Q: The target is cytidine deaminase from Actinomycetes: MPDVDWNMLRGNATQAAAGAYVPYSRFAVGAAALVDDGRVVTGCNVENVSYGLTLCAECAVVCALHSTGGGRLLALACVDGHGSVLMPCGRCRQVLLEHGGSELLIDHPVRPRRLGDLLPDAFGLDDLPRERR

The starting nanobody, numbered sequentially along its chain, is: QVQLVESGGGLVQAGGSLRLSCAASGFTFSRNNMAWYRQAPGKEREWVAAITSDGSKKRYADSVKGRFTISRDNAKNTVYLQMNSLKPEDTAVYYCNVIVMYRDGDFGMYWGQGTQVTVSA

The two are predicted to dock like this:
């Protein structure tokens, strides 16, 4: 089992939650992820009055990953504004799959979970025709 | 055993400079990316800088860009952090870090014991 400093990730995620734009729900969410080159990238949720356009903290993490040089996610923690662990929503699980794979570790109140266990039989690159690879 | 030993911390006035070193052993240094983190009093450990195994790419947290430079010497198994234009906000224990990648997506995250940097106003 990988030895991840989950307290460090949760602390960074909590700090990121302070920047959340949540005028409608008032429910701040922060995320922090460990990258394979040793970086930690963070993000927070940004609500829209049209809730279907809301940007989740995990998507902001993926944007930060690539805007700061790319790479692969190894572990991710997501928290509310009080530091309590949250699980990613289904959309965010699918977004994360492409950038960390099924082995990406997701923080959990009891024990870390592999993303593949949270998103079984997910649609992925192997479902595309081979000529487009 | 993976071992990381930081050195070079100390007390310095604002605007000053300091160079940290981290001696590494117990893994193939030249095949692994390296990073620096720091932990200020009352805060969680935060990422500061990272460098690829061959030194070709260097990354910095926004709070230190333009002031800090990470470097490595693969012949000496050592990673460095040159800290210029230091501010009181840089006061922290600085930690060397490595993520050692193993088979099948497994990895180990390893820390040194840290070196104290104190920046006086």
């Amino acid at each position: 089992m990988p030895d991840v400093d989950w307290n460090m990730l949760r602390g960074n995620a909590t700090q990121a939650a302070a920047g959340a734009y949540v005028p409608y729900s008032r429910f701040a969410v922060g995320a922090a992820a460990l990258v394979d080159d040793g970086r930690v990238v963070t993000g927070c949720n940004v609500e829209n009055v049209s809730y279907g356009l809301t940007l989740c903290a995990e998507c902001a993490v993926v944007c930060a990953l690539h805007s700061t040089g790319g790479g692969r996610l190894l572990a991710l923690a997501c928290v509310d504004g009080h530091g309590s662990v949250l699980m990613p929503c289904g959309r965010c699980r699918q977004v994360l799959l492409e950038h960390g794979g099924s082995e990406l570790l997701i923080d959990h109140p009891v024990r870390p979970r592999r993303l593949g266990d949270l998103l079984p039989d997910a649609f992925g690159l192997d479902d595309l025709p081979r000529e487009r690879r | 055993q993976v071992q990381l030993v930081e050195s070079g911390g100390g007390l310095v006035q604002a605007g000053g400079s300091l160079r940290l070193s981290c001696a590494a052993s117990g893994f193939t240094f030249s095949r692994n990316n390296m990073a620096w983190y720091r932990q200020a009093p009352g805060k969680e450990r935060e990422w500061v800088a990272a460098i690829t195994s061959d030194g070709s790419k260097k990354r910095y947290a926004d709070s230190v860009k333009g002031r800090f430079t990470i470097s490595r010497d693969n012949a000496k198994n050592t990673v460095y952090l040159q800290m210029n234009s230091l501010k009181p906000e840089d006061t922290a224990v600085y930690y060397c870090n490595v993520i050692v990648m193993y088979r099948d997506g497994d990895f180990g995250m390893y820390w040194g014991q840290g070196t104290q940097v104190t920046v006086s106003a």

A: All structures and outcomes here are computed predictions, not laboratory measurements.

Q: What does N33K + F107I do? The binder's N33, in CDR1, hydrogen-bonds to the backbone of target D36 and touches D37. Its F107, in CDR3, rests on target P2, V4, L74 and L105.

A: The variant is computed to be strongly unfavorable, with no reliable binding pose. Either swap could be responsible.

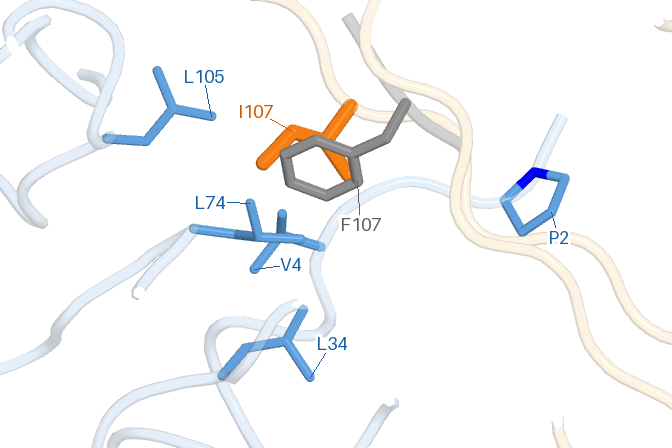
F107I near target P2, V4, L34, L74 and L105, with the old side chain gray, the new one orange and target residues blue. Only one of the repeated predictions is pictured each time, with dashes for its possible hydrogen bonds; only those that persist from model to model count as bonds in the text.

Q: And N33K alone, beside target D36 and D37?

A: It underperforms in silico, though less severely, suggesting that F107I added damage. Lysine forms a salt bridge with D36, but binder A35 leaves target G38 and binder R45 loses its salt bridge to target D5. The longer side chain may shift the fit.

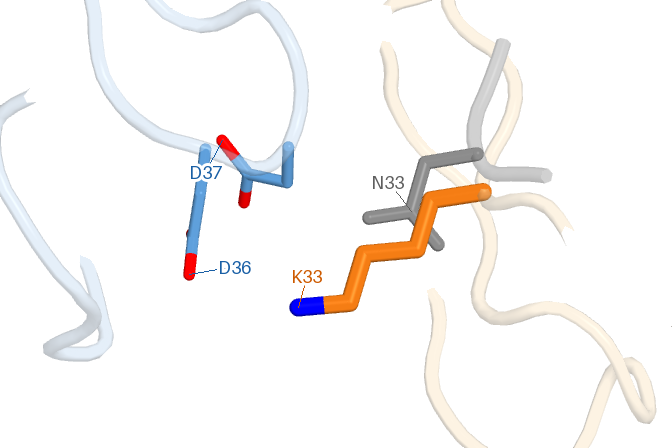
N33K beside target D36 and D37.

Q: What about N33L, at the same hydrogen-bonding position?

A: A much weaker binder is expected, and no dependable pose emerges. Leucine probably suits this acidic loop poorly, since its side chain cannot hydrogen-bond.

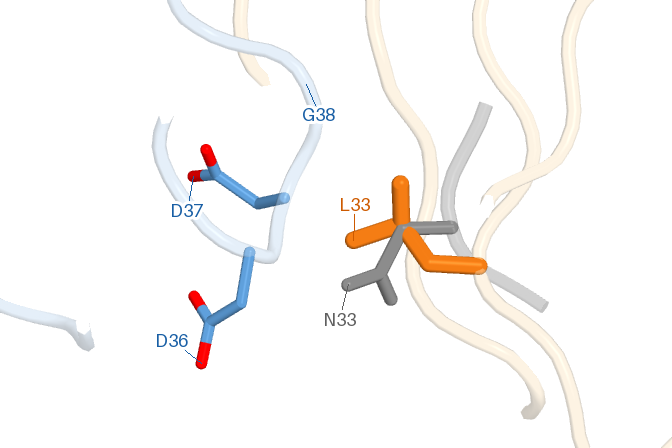
N33L beside target D36, D37 and G38.

Q: How does F107V + M109F fare? In CDR3, F107 covers the target's hydrophobic patch around L74, and M109 touches target L34.

A: It is predicted to be highly deleterious, with no trustworthy placement. Valine may cover too little, or phenylalanine may crowd L34.

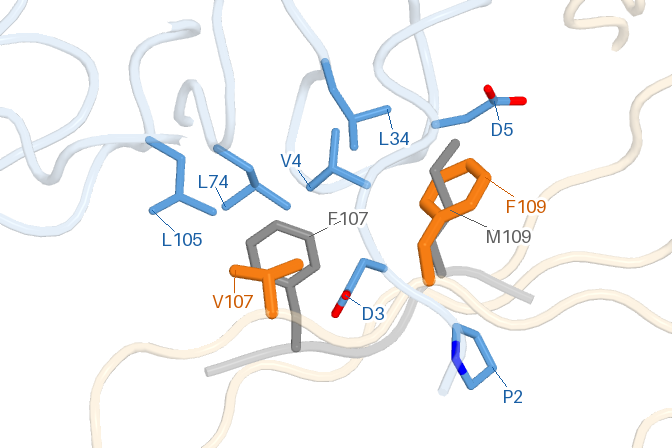
F107V + M109F near target P2, V4, L34, L74 and L105.

Q: What if F107->W is made over target P2, V4, L74 and L105?

A: That outperforms the start in silico and becomes the template. Tryptophan keeps P2, V4 and L74 and trades L105 for L34, while binder E44 gains target M8. The broader ring probably covers this nonpolar surface better.

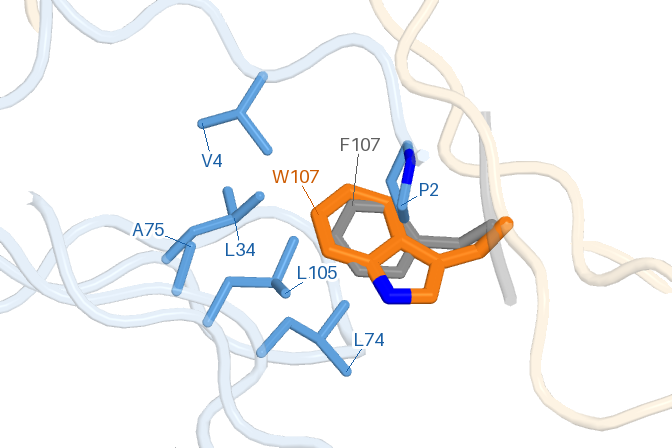
F107->W among target P2, V4, L34, L74 and L105.

Q: Next is N97->D + G108->T, both in CDR3. N97 grazes target G38, and G108 has no lasting contact.

A: This is computed to be far less favorable than the template. The contacts hardly change and do not explain the drop.

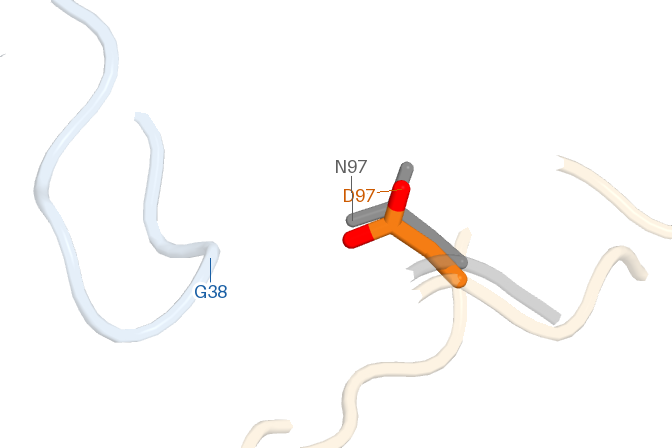
N97->D near target G38.

Q: What about N33->T + G108->P, replacing the asparagine at target D36 and a glycine without a partner?

A: The pair underperforms badly in silico, leaving the pose uncertain. Threonine may miss the hydrogen bond, or proline may distort CDR3.

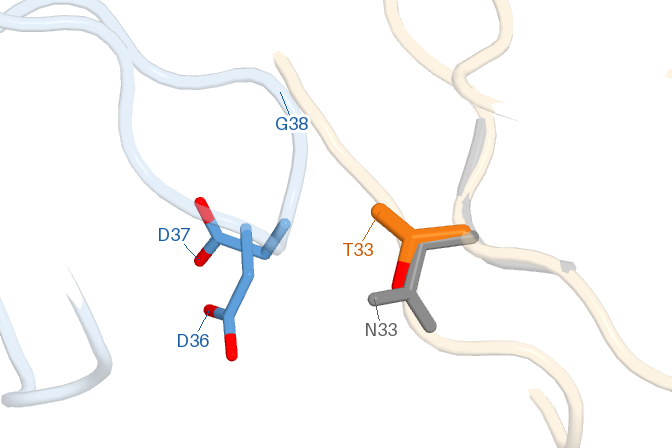
N33->T overlaid on the template's pose, near target D36, D37 and G38.

Q: And N33->H + W107->E? N33 meets target D36 and D37, while W107 lies on P2, V4, L34 and L74.

A: The prediction is strongly deleterious, with no credible pose. A carboxylate on a hydrophobic patch is a plausible cause, though histidine may contribute.

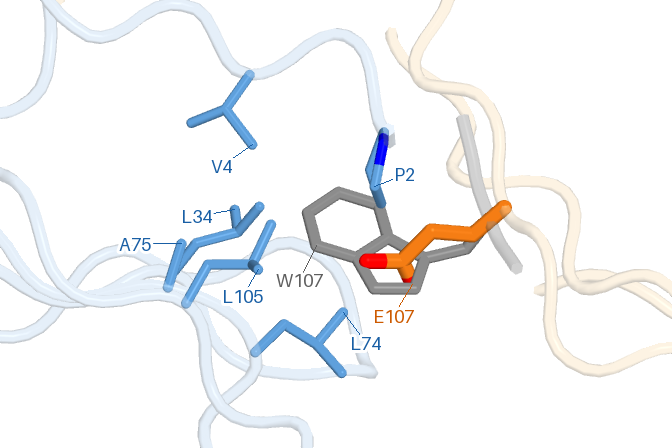
W107->E overlaid on the template's pose, near target P2, V4, L34 and L74.

Q: What happens with N97->H + D106->E? These CDR3 residues only brush target G38 and P2, respectively.

A: Expect a far weaker binder. H97 still grazes G38 and E106 has no stable partner. Binder A50 gains target D37, but A35 loses G38, and framework Y37 loses target M8 and V40. Histidine may be pushing the framework away, though neither swap is isolated.

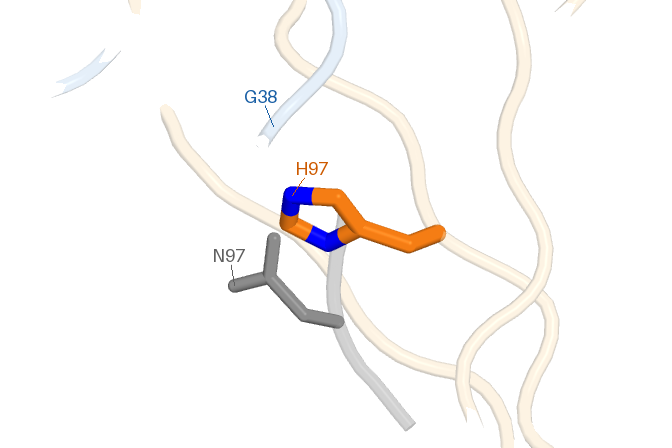
N97->H near target G38.

Q: How about I99->Y, where the CDR3 isoleucine sits against target L34 and L74?

A: It is computed to be very unfavorable, and the complex cannot be modelled reliably. The space by these leucines probably fits a compact aliphatic group better than a long, polar-tipped ring.

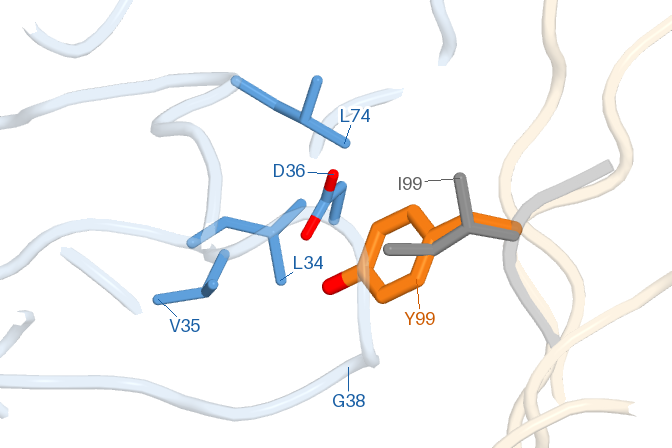
I99->Y overlaid on the template's pose, near target L34 and L74.

Q: What of R59->W + W107->K? In CDR2, R59 lies along the like-charged target R39 and hydrogen-bonds to the backbone of T68 and G69. W107 covers the hydrophobic patch.

A: In silico it underperforms by a wide margin, without a convincing pose. Losing arginine's hydrogen bonds and putting charge on the patch could each hurt.

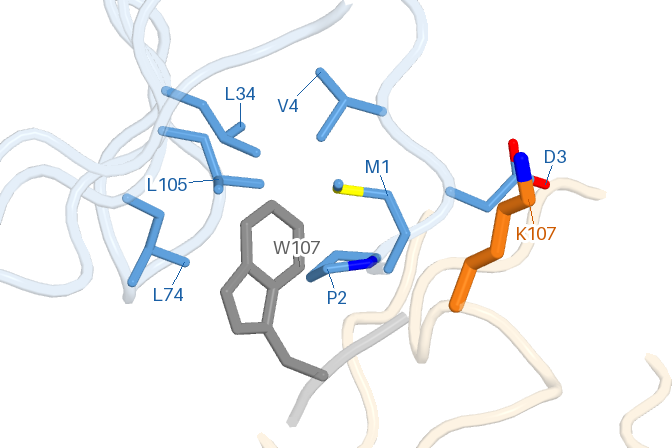
W107->K overlaid on the template's pose, near target P2, V4, L34 and L74.

Q: And M101->F + G108->E? Neither CDR3 residue holds a steady contact in the template.

A: The pair is predicted to be beneficial and joins W107 in the template. F101 settles against target D36 and L74, while E108 touches P2 and hydrogen-bonds to the backbone of D3. Binder R45 also gains target M8. Both swaps seem to extend the interface, so neither gets sole credit.

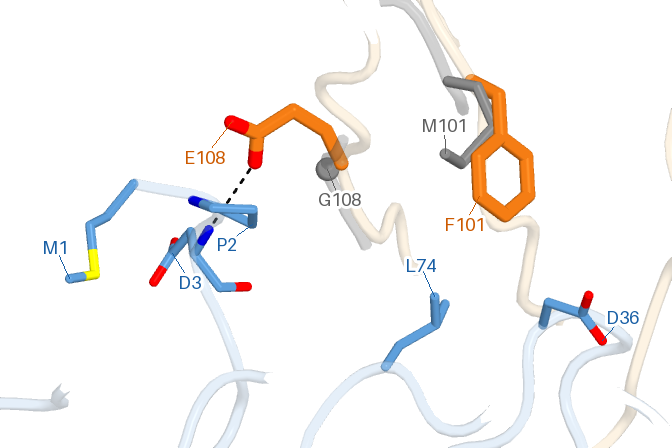
M101->F + G108->E near target P2, D3, D36 and L74.

Q: What does R59->D do? The arginine still lies beside target R39 and bonds to the backbone of T68.

A: It is expected to be a weaker binder. Aspartate touches R39 but loses the hydrogen bond and sits near the negative target D37, while binder K57 comes close to R39. The swap appears to exchange one repulsion for others.

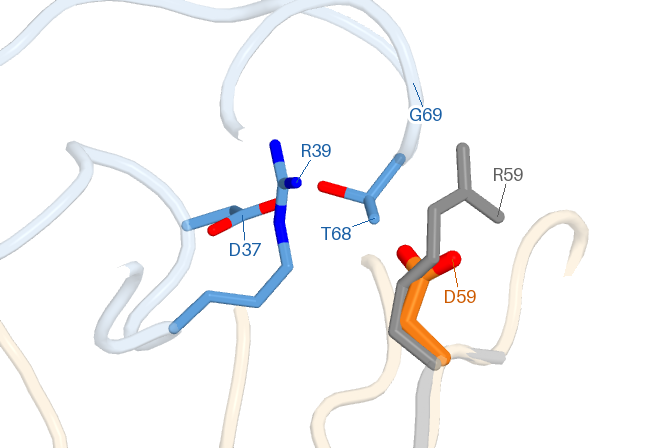
R59->D near target D37, R39, T68 and G69.

Q: What about A50->V + F101->D? A50, in CDR2, lightly touches target D37 and R39, and F101 contacts D36 and L74.

A: This is computed to be sharply unfavorable, with no well-defined pose. Aspartate may repel D36 and leave L74 uncovered, and valine may lack room.

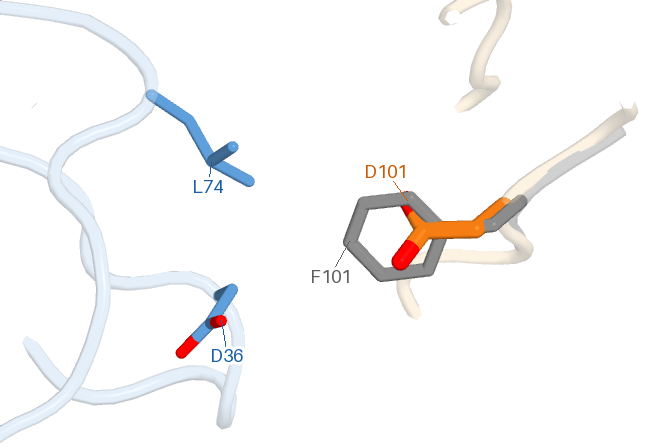
F101->D overlaid on the template's pose, near target D36 and L74.

Q: And R103->G + G105->D, at CDR3 positions with no persistent target contact?

A: The variant outperforms the template in silico, and both swaps are kept. D105 forms a salt bridge with target R72 and touches target E103. Binder D104 gains a backbone hydrogen bond to R72, and R59's close approach to the charge of R39 disappears. G103 contacts nothing, but might help the loop turn.

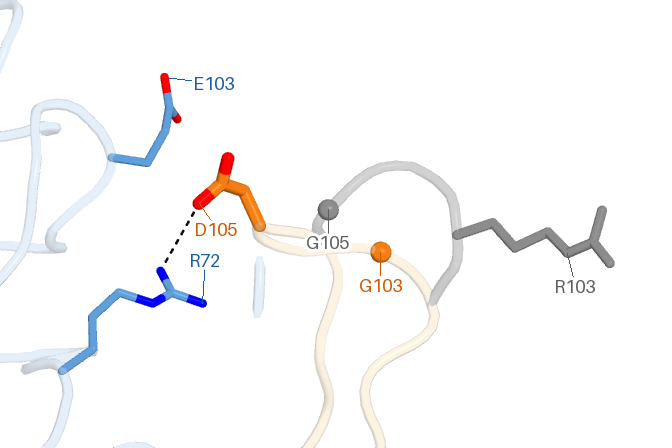
R103->G + G105->D near target R72 and E103.

Q: Which design comes out best, and what does this target want?

A: The best carries M101->F + R103->G + G105->D + W107->F's reverse, F107->W, along with G108->E. It has a confidently modelled interface and is expected to be a much stronger binder than the start: QVQLVESGGGLVQAGGSLRLSCAASGFTFSRNNMAWYRQAPGKEREWVAAITSDGSKKRYADSVKGRFTISRDNAKNTVYLQMNSLKPEDTAVYYCNVIVFYGDDDWEMYWGQGTQVTVSA

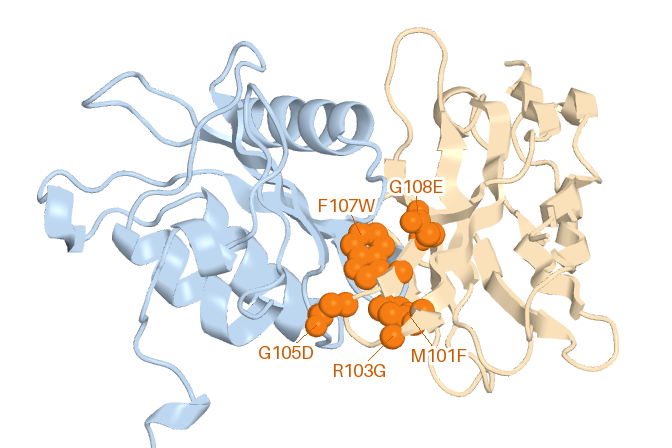
The final complex, with the target pale blue, the binder pale orange and changed side chains as orange spheres.

The predictions favor nonpolar CDR3 side chains on the target patch formed by P2, V4, L34, L74 and L105: a large aromatic at binder 107, isoleucine at 99, and probably phenylalanine at 101 and methionine at 109. At the edge, an acidic residue at binder 105 pairs with target R72. E108's role is less certain, as its contacts do not persist in the final model.

Elsewhere they favor keeping N33 beside target D37 and R59 bonded to the backbone of T68. Framework Y37, E44, R45 and W47 carry the contacts with target M8, N12 and G38 to V40.

They disfavor lysine or leucine at binder 33, tyrosine at 99 and aspartate at 59. Small or charged residues at 107, an acid at 101 and changes at 97 also look risky, although those appear only in paired swaps.